Mutations in an antibody Fv modelled against a Parabasalia cytidine deaminase

The site on this cytidine deaminase from Parabasalia poses a problem of mixed chemistry. Acidic and basic side chains lie close together, mostly on loops, beside tyrosines and the N-terminal tail. A binder must satisfy these polar groups while finding enough surface to pack against.

Target: MAYHTSDEDIKRLFEVASAKKVNSYSPYSHFRVSAALLCRDGSIINGVNVENCSYPNGCCAERSAIYSAISQGYKDFVAILITSDMKDDFIYPCGMCRQVIAEWGNLEVISTKADGKEIKRYHISDLLPEASTPADLTK

Starting Fv: VH: EVQLVQSGGDLVQPGGSLRLSCAVSGFTVSDNLMTWVRQAPGRGLEWVSLINKDGYTKYADSVKGRFTISRDNSKNTLYLQMNSLRVEDTAVYYCARVYYEPGTGLYMDYWGQGTLVTVSS VL: DIQMTQSPSALSASVGDRVTITCQASQDIYNDLNWYQQKPGKAPKLLIYDADKLQTGVPSRFSGGGSGTDFTFTISSLQPEDIATYYCHQSFNLSFTFGQGTKVELK

Computed backbone of the complex, before any changes:
Amino acid sequence: MAYHTSDEDIKRLFEVASAKKVNSYSPYSHFRVSAALLCRDGSIINGVNVENCSYPNGCCAERSAIYSAISQGYKDFVAILITSDMKDDFIYPCGMCRQVIAEWGNLEVISTKADGKEIKRYHISDLLPEASTPADLTK
Amino acid sequence: EVQLVQSGGDLVQPGGSLRLSCAVSGFTVSDNLMTWVRQAPGRGLEWVSLINKDGYTKYADSVKGRFTISRDNSKNTLYLQMNSLRVEDTAVYYCARVYYEPGTGLYMDYWGQGTLVTVSS
Amino acid sequence: DIQMTQSPSALSASVGDRVTITCQASQDIYNDLNWYQQKPGKAPKLLIYDADKLQTGVPSRFSGGGSGTDFTFTISSLQPEDIATYYCHQSFNLSFTFGQGTKVELK
Repeated sequence: MAYHTSDEDIKRLFEVASAKKVNSYSPYSHFRVSAALLCRDGSIINGVNVENCSYPNGCCAERSAIYSAISQGYKDFVAILITSDMKDDFIYPCGMCRQVIAEWGNLEVISTKADGKEIKRYHISDLLPEASTPADLTK
Repeated sequence: EVQLVQSGGDLVQPGGSLRLSCAVSGFTVSDNLMTWVRQAPGRGLEWVSLINKDGYTKYADSVKGRFTISRDNSKNTLYLQMNSLRVEDTAVYYCARVYYEPGTGLYMDYWGQGTLVTVSS
Repeated sequence: DIQMTQSPSALSASVGDRVTITCQASQDIYNDLNWYQQKPGKAPKLLIYDADKLQTGVPSRFSGGGSGTDFTFTISSLQPEDIATYYCHQSFNLSFTFGQGTKVELK
């Protein structure tokens, strides 16, 4: 059984992610993505996409949120919400972000359209079946 | 050496206001998840409110809009401001720390001694 | 909110008896279930966390078990100092809820 994020927390996550989307550094794609990571104690950590002129050096919003949370000493993540400039469609984590999210557990992954009114919900195990796990490295 | 010393309990009339205090030694209030739990006479425990280290607050539905949890970092003190008090708010109020470390669940490891609030006409 | 149904509401037992208390959650809470002891006039005290883990300094006659929705708390051999009210507490989410309590008395 996996974590189920409450409607109140989804609203909180979207409000943080949406408010911080303006901080995206996306001069090359012109496409802003923002993520909000929920910790078990109710803390929310934001991340935005940060592009680089050497594209492989860029960082997705999801990874920015997780790396920031870890560097600030937060752990025990339960959900991550992702929103973008897309009004008519949902954004999904890229393959690299899926693996990074999976490191921390079977998080609920919540994708919204830009206005936050329509959402889709998954667990990271639904998005990355057979992910590498920390247990695979201790064998 | 950890102590949570409570004060501010009183007899008040319905509609009145009261502020409870929880003075802490042995740990820093602002670095911890803190909570209030109440117990009506002869009744069980009821969670009231919490505040996390980032200032996020959450309230039980029964007190939303009437109670405000806060803290004063300079005094290392947790507060519960209770407004629009009702007879059903009569209880012993406990402050507590909620233990939080990654990989463990959440639980209240340190409690104050409790303070009685009586709401009666 | 997650409802916690604790039973029995009260029990009487003799010194040395095995005492069992149950707690049922209205939804799966994994192992996010704690047990507290409260003696008259005192604040609650944590005994068991994460369903089955004994808090430091708690005697080994206390134990917990279960997961998901069904949990048990056991005193393997009741002592006079164990006379108290016991509460389960779900901490799966931050809208904490407690069972109604079980008052344990000597026969």

All structures and binding changes here are computed, not measured. Binder residues carry H: (heavy chain) or L: (light chain) and are numbered sequentially along each chain; target residues have no prefix. Each mutant is built on the current lead, initially the starting Fv.

Mutant 1. H:L106D+L:D28T+L:L94K replaces leucines that pack against R40 and D41, respectively, and an aspartate with no steady contact. Next to the current lead, this mutant is predicted to bind far worse. No reliable pose emerges. The new charges look complementary, but may not repay the lost nonpolar packing.

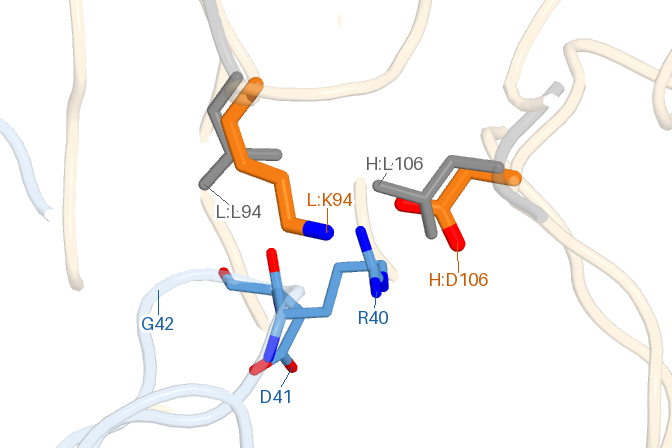
L:L94K and H:L106D overlaid on the earlier pose near R40, D41 and G42, with old side chains gray, new ones orange and target residues blue. Each close-up shows one of several predicted models, with close polar atoms joined by dashes; the text follows the consensus of the predictions, so the two can differ.

Mutant 2. H:N52Q+H:Y56P alters CDR-H2, where H:N52 hydrogen-bonds to S43 and the D41 backbone and H:Y56 lies against R12. For this pair, the model expects binding to fall sharply. The binder has no dependable placement. A longer amide may overshoot its partners, and proline removes the ring while constraining the backbone.

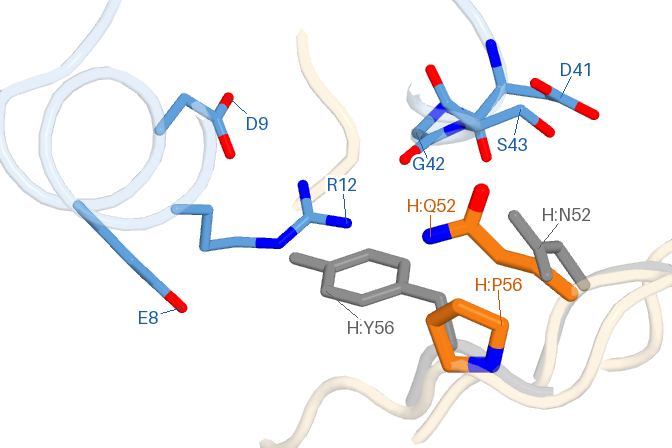
H:N52Q and H:Y56P overlaid on the earlier pose near E8, R12, D41 and S43.

Mutant 3. L:D28Y+L:L94T changes the noncontacting aspartate and the leucine resting on D41. Predicted binding suffers badly, and the pose is uncertain. Both mutants that replace L:L94 also change L:D28, but only the leucine contacts the target, making it the likelier cause.

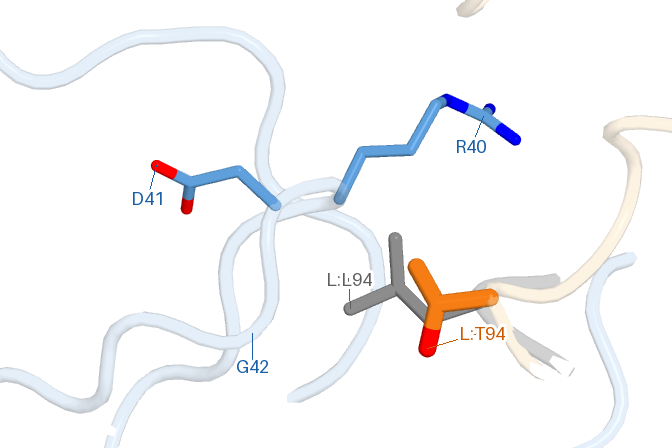
L:L94T overlaid on the earlier pose near R40, D41 and G42.

Mutant 4. H:Y100H+L:F92L replaces a tyrosine packed against D41 and D76 and a phenylalanine that grazes Y3 and R40. Compared with the current lead, the mutant is predicted to bind better, and it takes over. H:H100 packs on D76 and hydrogen-bonds to it, while L:L92 makes no steady contact. L:N93 gains contacts with Y3, H4 and S6, and H:N52 loses its bond to S43. A smaller polar group may suit D76, although either mutation could supply the gain.

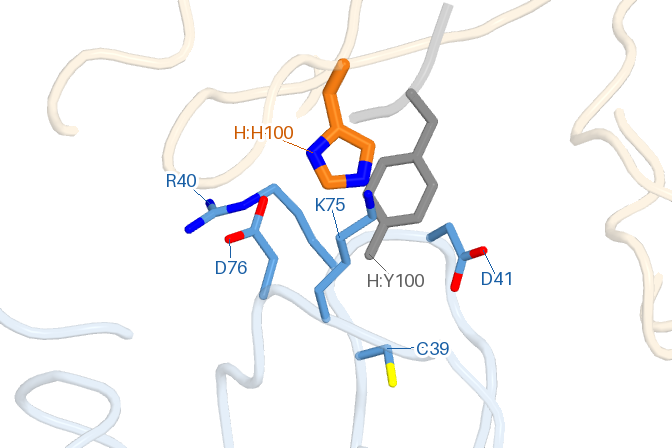
H:Y100H beside R40, D41, K75 and D76.

Mutant 5. H:N52Y+H:E101N+L:Y30I changes an asparagine bonded to the D41 and G42 backbone, a glutamate at the edge of D76 and a tyrosine packed on M1. The model expects a steep fall in binding and cannot settle on a pose. Tyrosine may be too large for the asparagine's place, though the other mutations could also contribute.

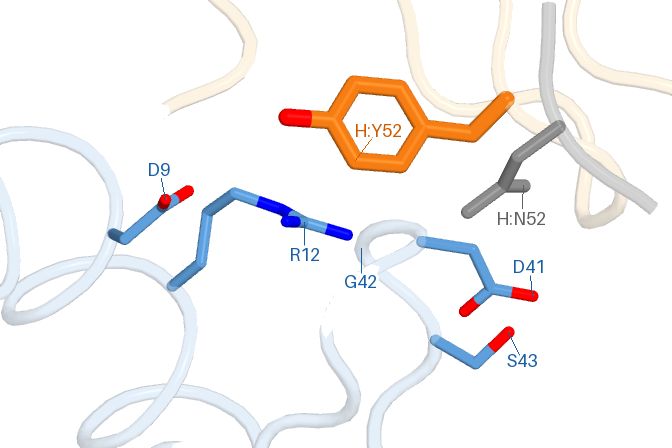
H:N52Y beside R12, D41, G42 and S43.

Mutant 6. H:G103E+H:T104N+L:D32E replaces two residues whose backbones hydrogen-bond to D76 and R40, respectively, and an aspartate that just reaches R40. Predicted binding is essentially unaffected, so the current lead stays. Both backbone bonds disappear, L:E32 forms a salt bridge with R40, and H:H100 shifts its packing from D76 to D41. The gains and losses plausibly cancel.

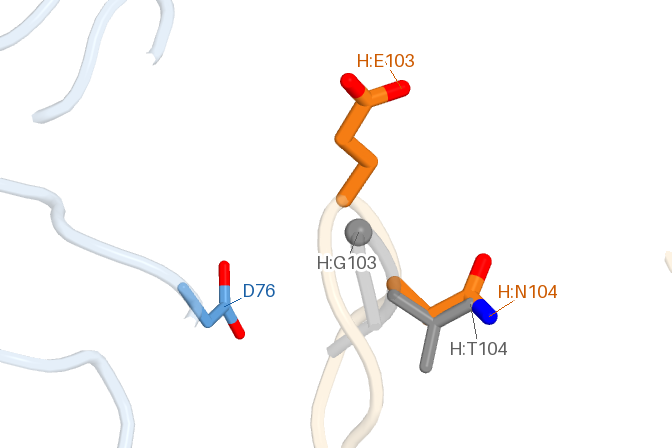
H:T104N and H:G103E near D76.

Mutant 7. H:P102A+L:N93D+L:L94G alters a proline that brushes D76, the leucine on D41, and L:N93, which bonds to Y3 and the H4 backbone and packs on S6. Against the current lead, modelled binding is far worse, with no trustworthy pose. Aspartate lacks the amide's hydrogen-bond donor and glycine removes the leucine's packing; either could be responsible.

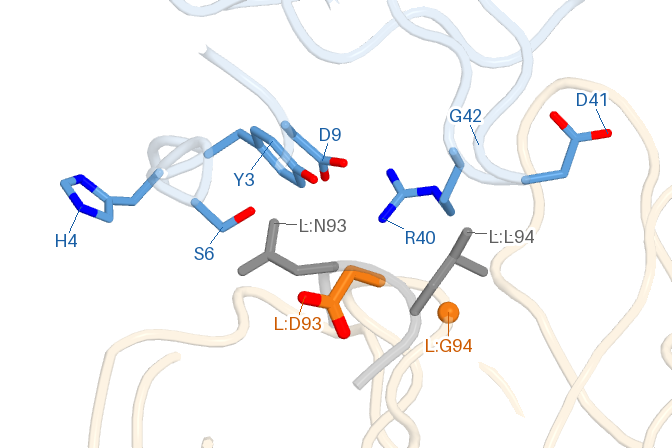
L:N93D and L:L94G overlaid on the earlier pose near Y3, H4, S6 and D41.

Mutant 8. L:N93Y changes only the asparagine facing Y3, H4 and S6. The model expects binding to rise, and this mutant becomes the current lead. L:Y93 keeps a hydrogen bond to the H4 backbone and packs against Y3 and H4. Its broader surface on the tail probably outweighs the lost bonds from this position to Y3 and from H:T104 to R40.

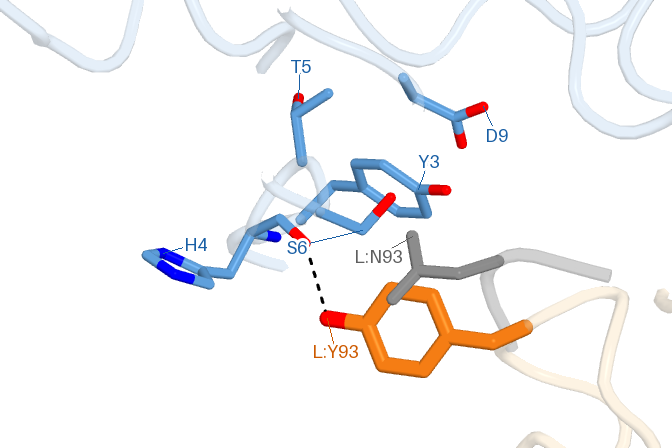
L:N93Y beside Y3, H4, T5 and S6.

Mutant 9. H:Y56K replaces a tyrosine that hydrogen-bonds to E8 and packs on R12. Predicted binding suffers heavily. The lysine still lies against R12, but brings a like charge close to it and makes no bond to E8. Repulsion and the lost bond are the likely costs. L:Y30 also loses hold of A2, and a new salt bridge between H:E101 and K75 does not compensate.

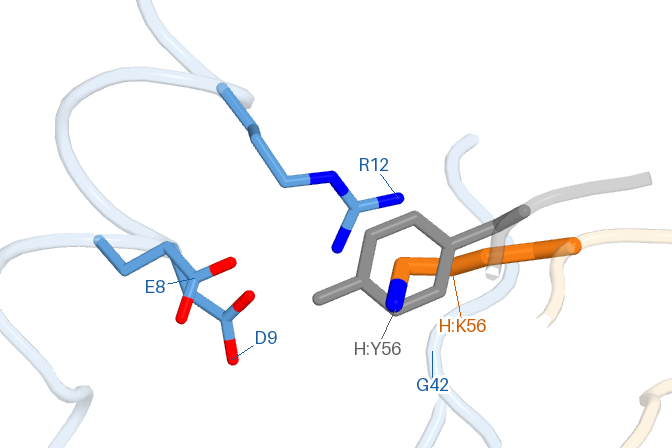
H:Y56K beside E8, D9 and R12.

Mutant 10. H:H100N replaces the histidine, which in the current lead packs on D41 and D76. The mutant is predicted to bind better and is carried forward. H:N100 hydrogen-bonds to D76, suggesting that a compact donor serves this carboxylate better than ring packing does. The gain comes despite lost contacts from H:P102 to K75, L:D32 to R40 and L:L92 to Y3.

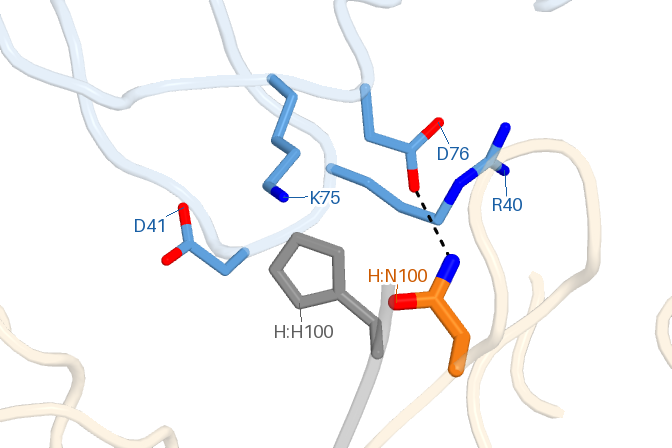
H:H100N beside R40, D41, K75 and D76.

Mutant 11. H:G103W+L:Y93F changes a glycine lightly touching D76 and the tyrosine bonded to the H4 backbone. For this pair, expected binding drops steeply, and no credible pose remains. Tryptophan may crowd CDR-H3, or the missing hydroxyl may loosen the grip on the tail; the two effects cannot be separated.

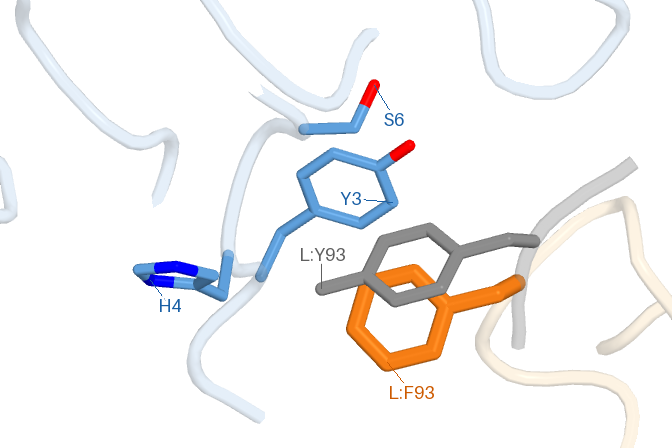
L:Y93F overlaid on the earlier pose near Y3, H4 and S6.

Mutant 12. H:M108I+L:D28W+L:S91P changes three residues without steady target contacts. Predicted binding improves, and all three mutations are kept. Of the new residues, only L:W28 reaches the target, grazing M1. L:Y30 gains a bond to the H4 backbone, while H:D54 trades its S43 bond and Y74 packing for S43 packing and a bond to the I44 backbone. The direct contacts explain little; the loops may be subtly reshaped.

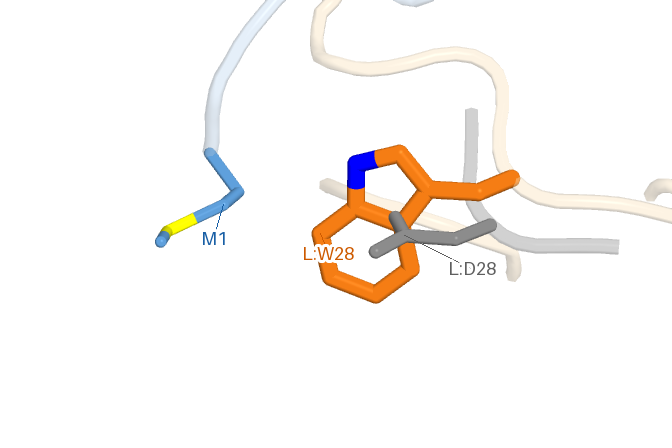
L:D28W near M1.

Mutant 13. L:Y30F removes the hydroxyl from a tyrosine that packs on M1, A2 and Y3 and bonds to the A2 and H4 backbone. Next to the current lead, the mutant is predicted to bind worse. L:F30 still packs on M1 and A2, but loses Y3 and both hydrogen bonds, and L:Y93 leaves S6. The hydroxyl appears to help hold the tail in place.

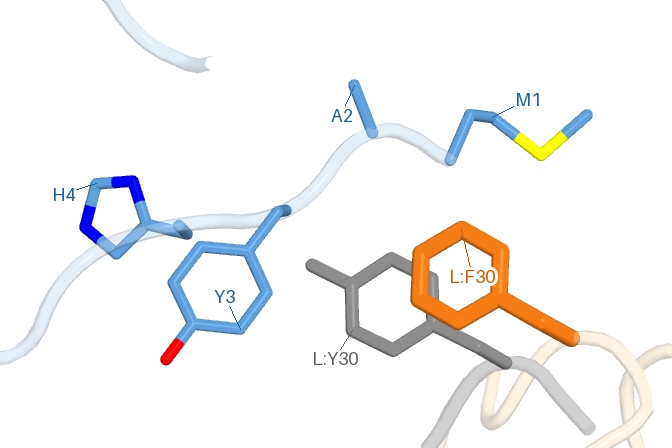
L:Y30F beside M1, A2, Y3 and H4.

Mutant 14. H:L33F+H:L106I+L:Y93I replaces leucines on D41 and R40 and the tyrosine contacting Y3, H4 and S6. The model expects a large fall in binding. The pose shifts: H:F33 scarcely meets D41, H:I106 moves onto it, and L:I93 packs on Y3, L38, R40 and G42, with a backbone bond to R40. CDR-H2 loses contacts with D41, S43 and Y74, which the new contacts apparently cannot replace.

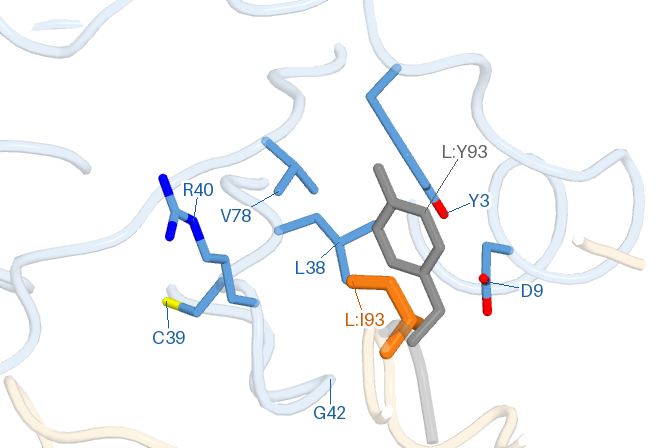
L:Y93I with the old binder overlaid on the new pose, near Y3, L38, R40 and G42.

The best design overall is mutant 12, which carries H:Y100N+H:M108I+L:D28W+L:S91P+L:F92L+L:N93Y. It is predicted to bind far better than the starting Fv, with a confidently modelled interface.

Final Fv: VH: EVQLVQSGGDLVQPGGSLRLSCAVSGFTVSDNLMTWVRQAPGRGLEWVSLINKDGYTKYADSVKGRFTISRDNSKNTLYLQMNSLRVEDTAVYYCARVYNEPGTGLYIDYWGQGTLVTVSS VL: DIQMTQSPSALSASVGDRVTITCQASQWIYNDLNWYQQKPGKAPKLLIYDADKLQTGVPSRFSGGGSGTDFTFTISSLQPEDIATYYCHQPLYLSFTFGQGTKVELK

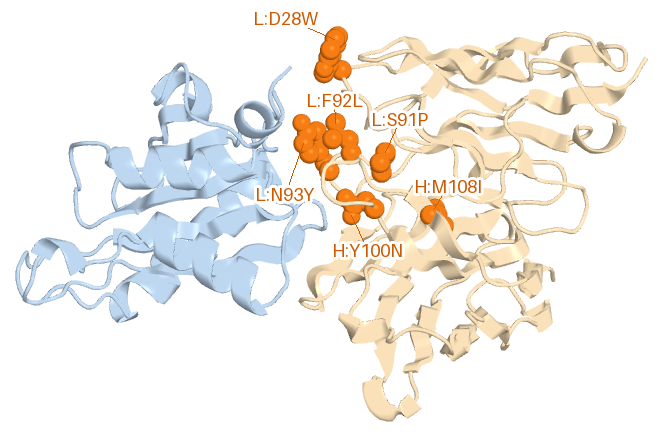
The final complex, with the target pale blue, the binder pale orange and side chains that differ from the start as orange spheres.

For this target, the predictions favor side chains that both pack and hydrogen-bond at the N-terminal tail, namely tyrosines at L:30 and L:93. They also favor a small neutral donor at H:100 for D76, and tyrosine at H:56 to bond with E8 and lie against R12. Single mutations support each of these preferences.

The rest of the modelled interface rests on leucines at H:33, H:106 and L:94 against R40 and D41, and on H:N52 and H:D54 bonding to the backbone of D41, G42 and I44. H:K58 pairs with E8, H:K53 packs on Y74, and the backbones of H:G103 and H:T104 bond to D76 and R40.

The predictions argue against placing a positive charge at H:56 beside R12 or removing the L:Y30 hydroxyl. Enlarging H:N52 or replacing the leucines also looks unfavorable, although that evidence comes only from combined mutations.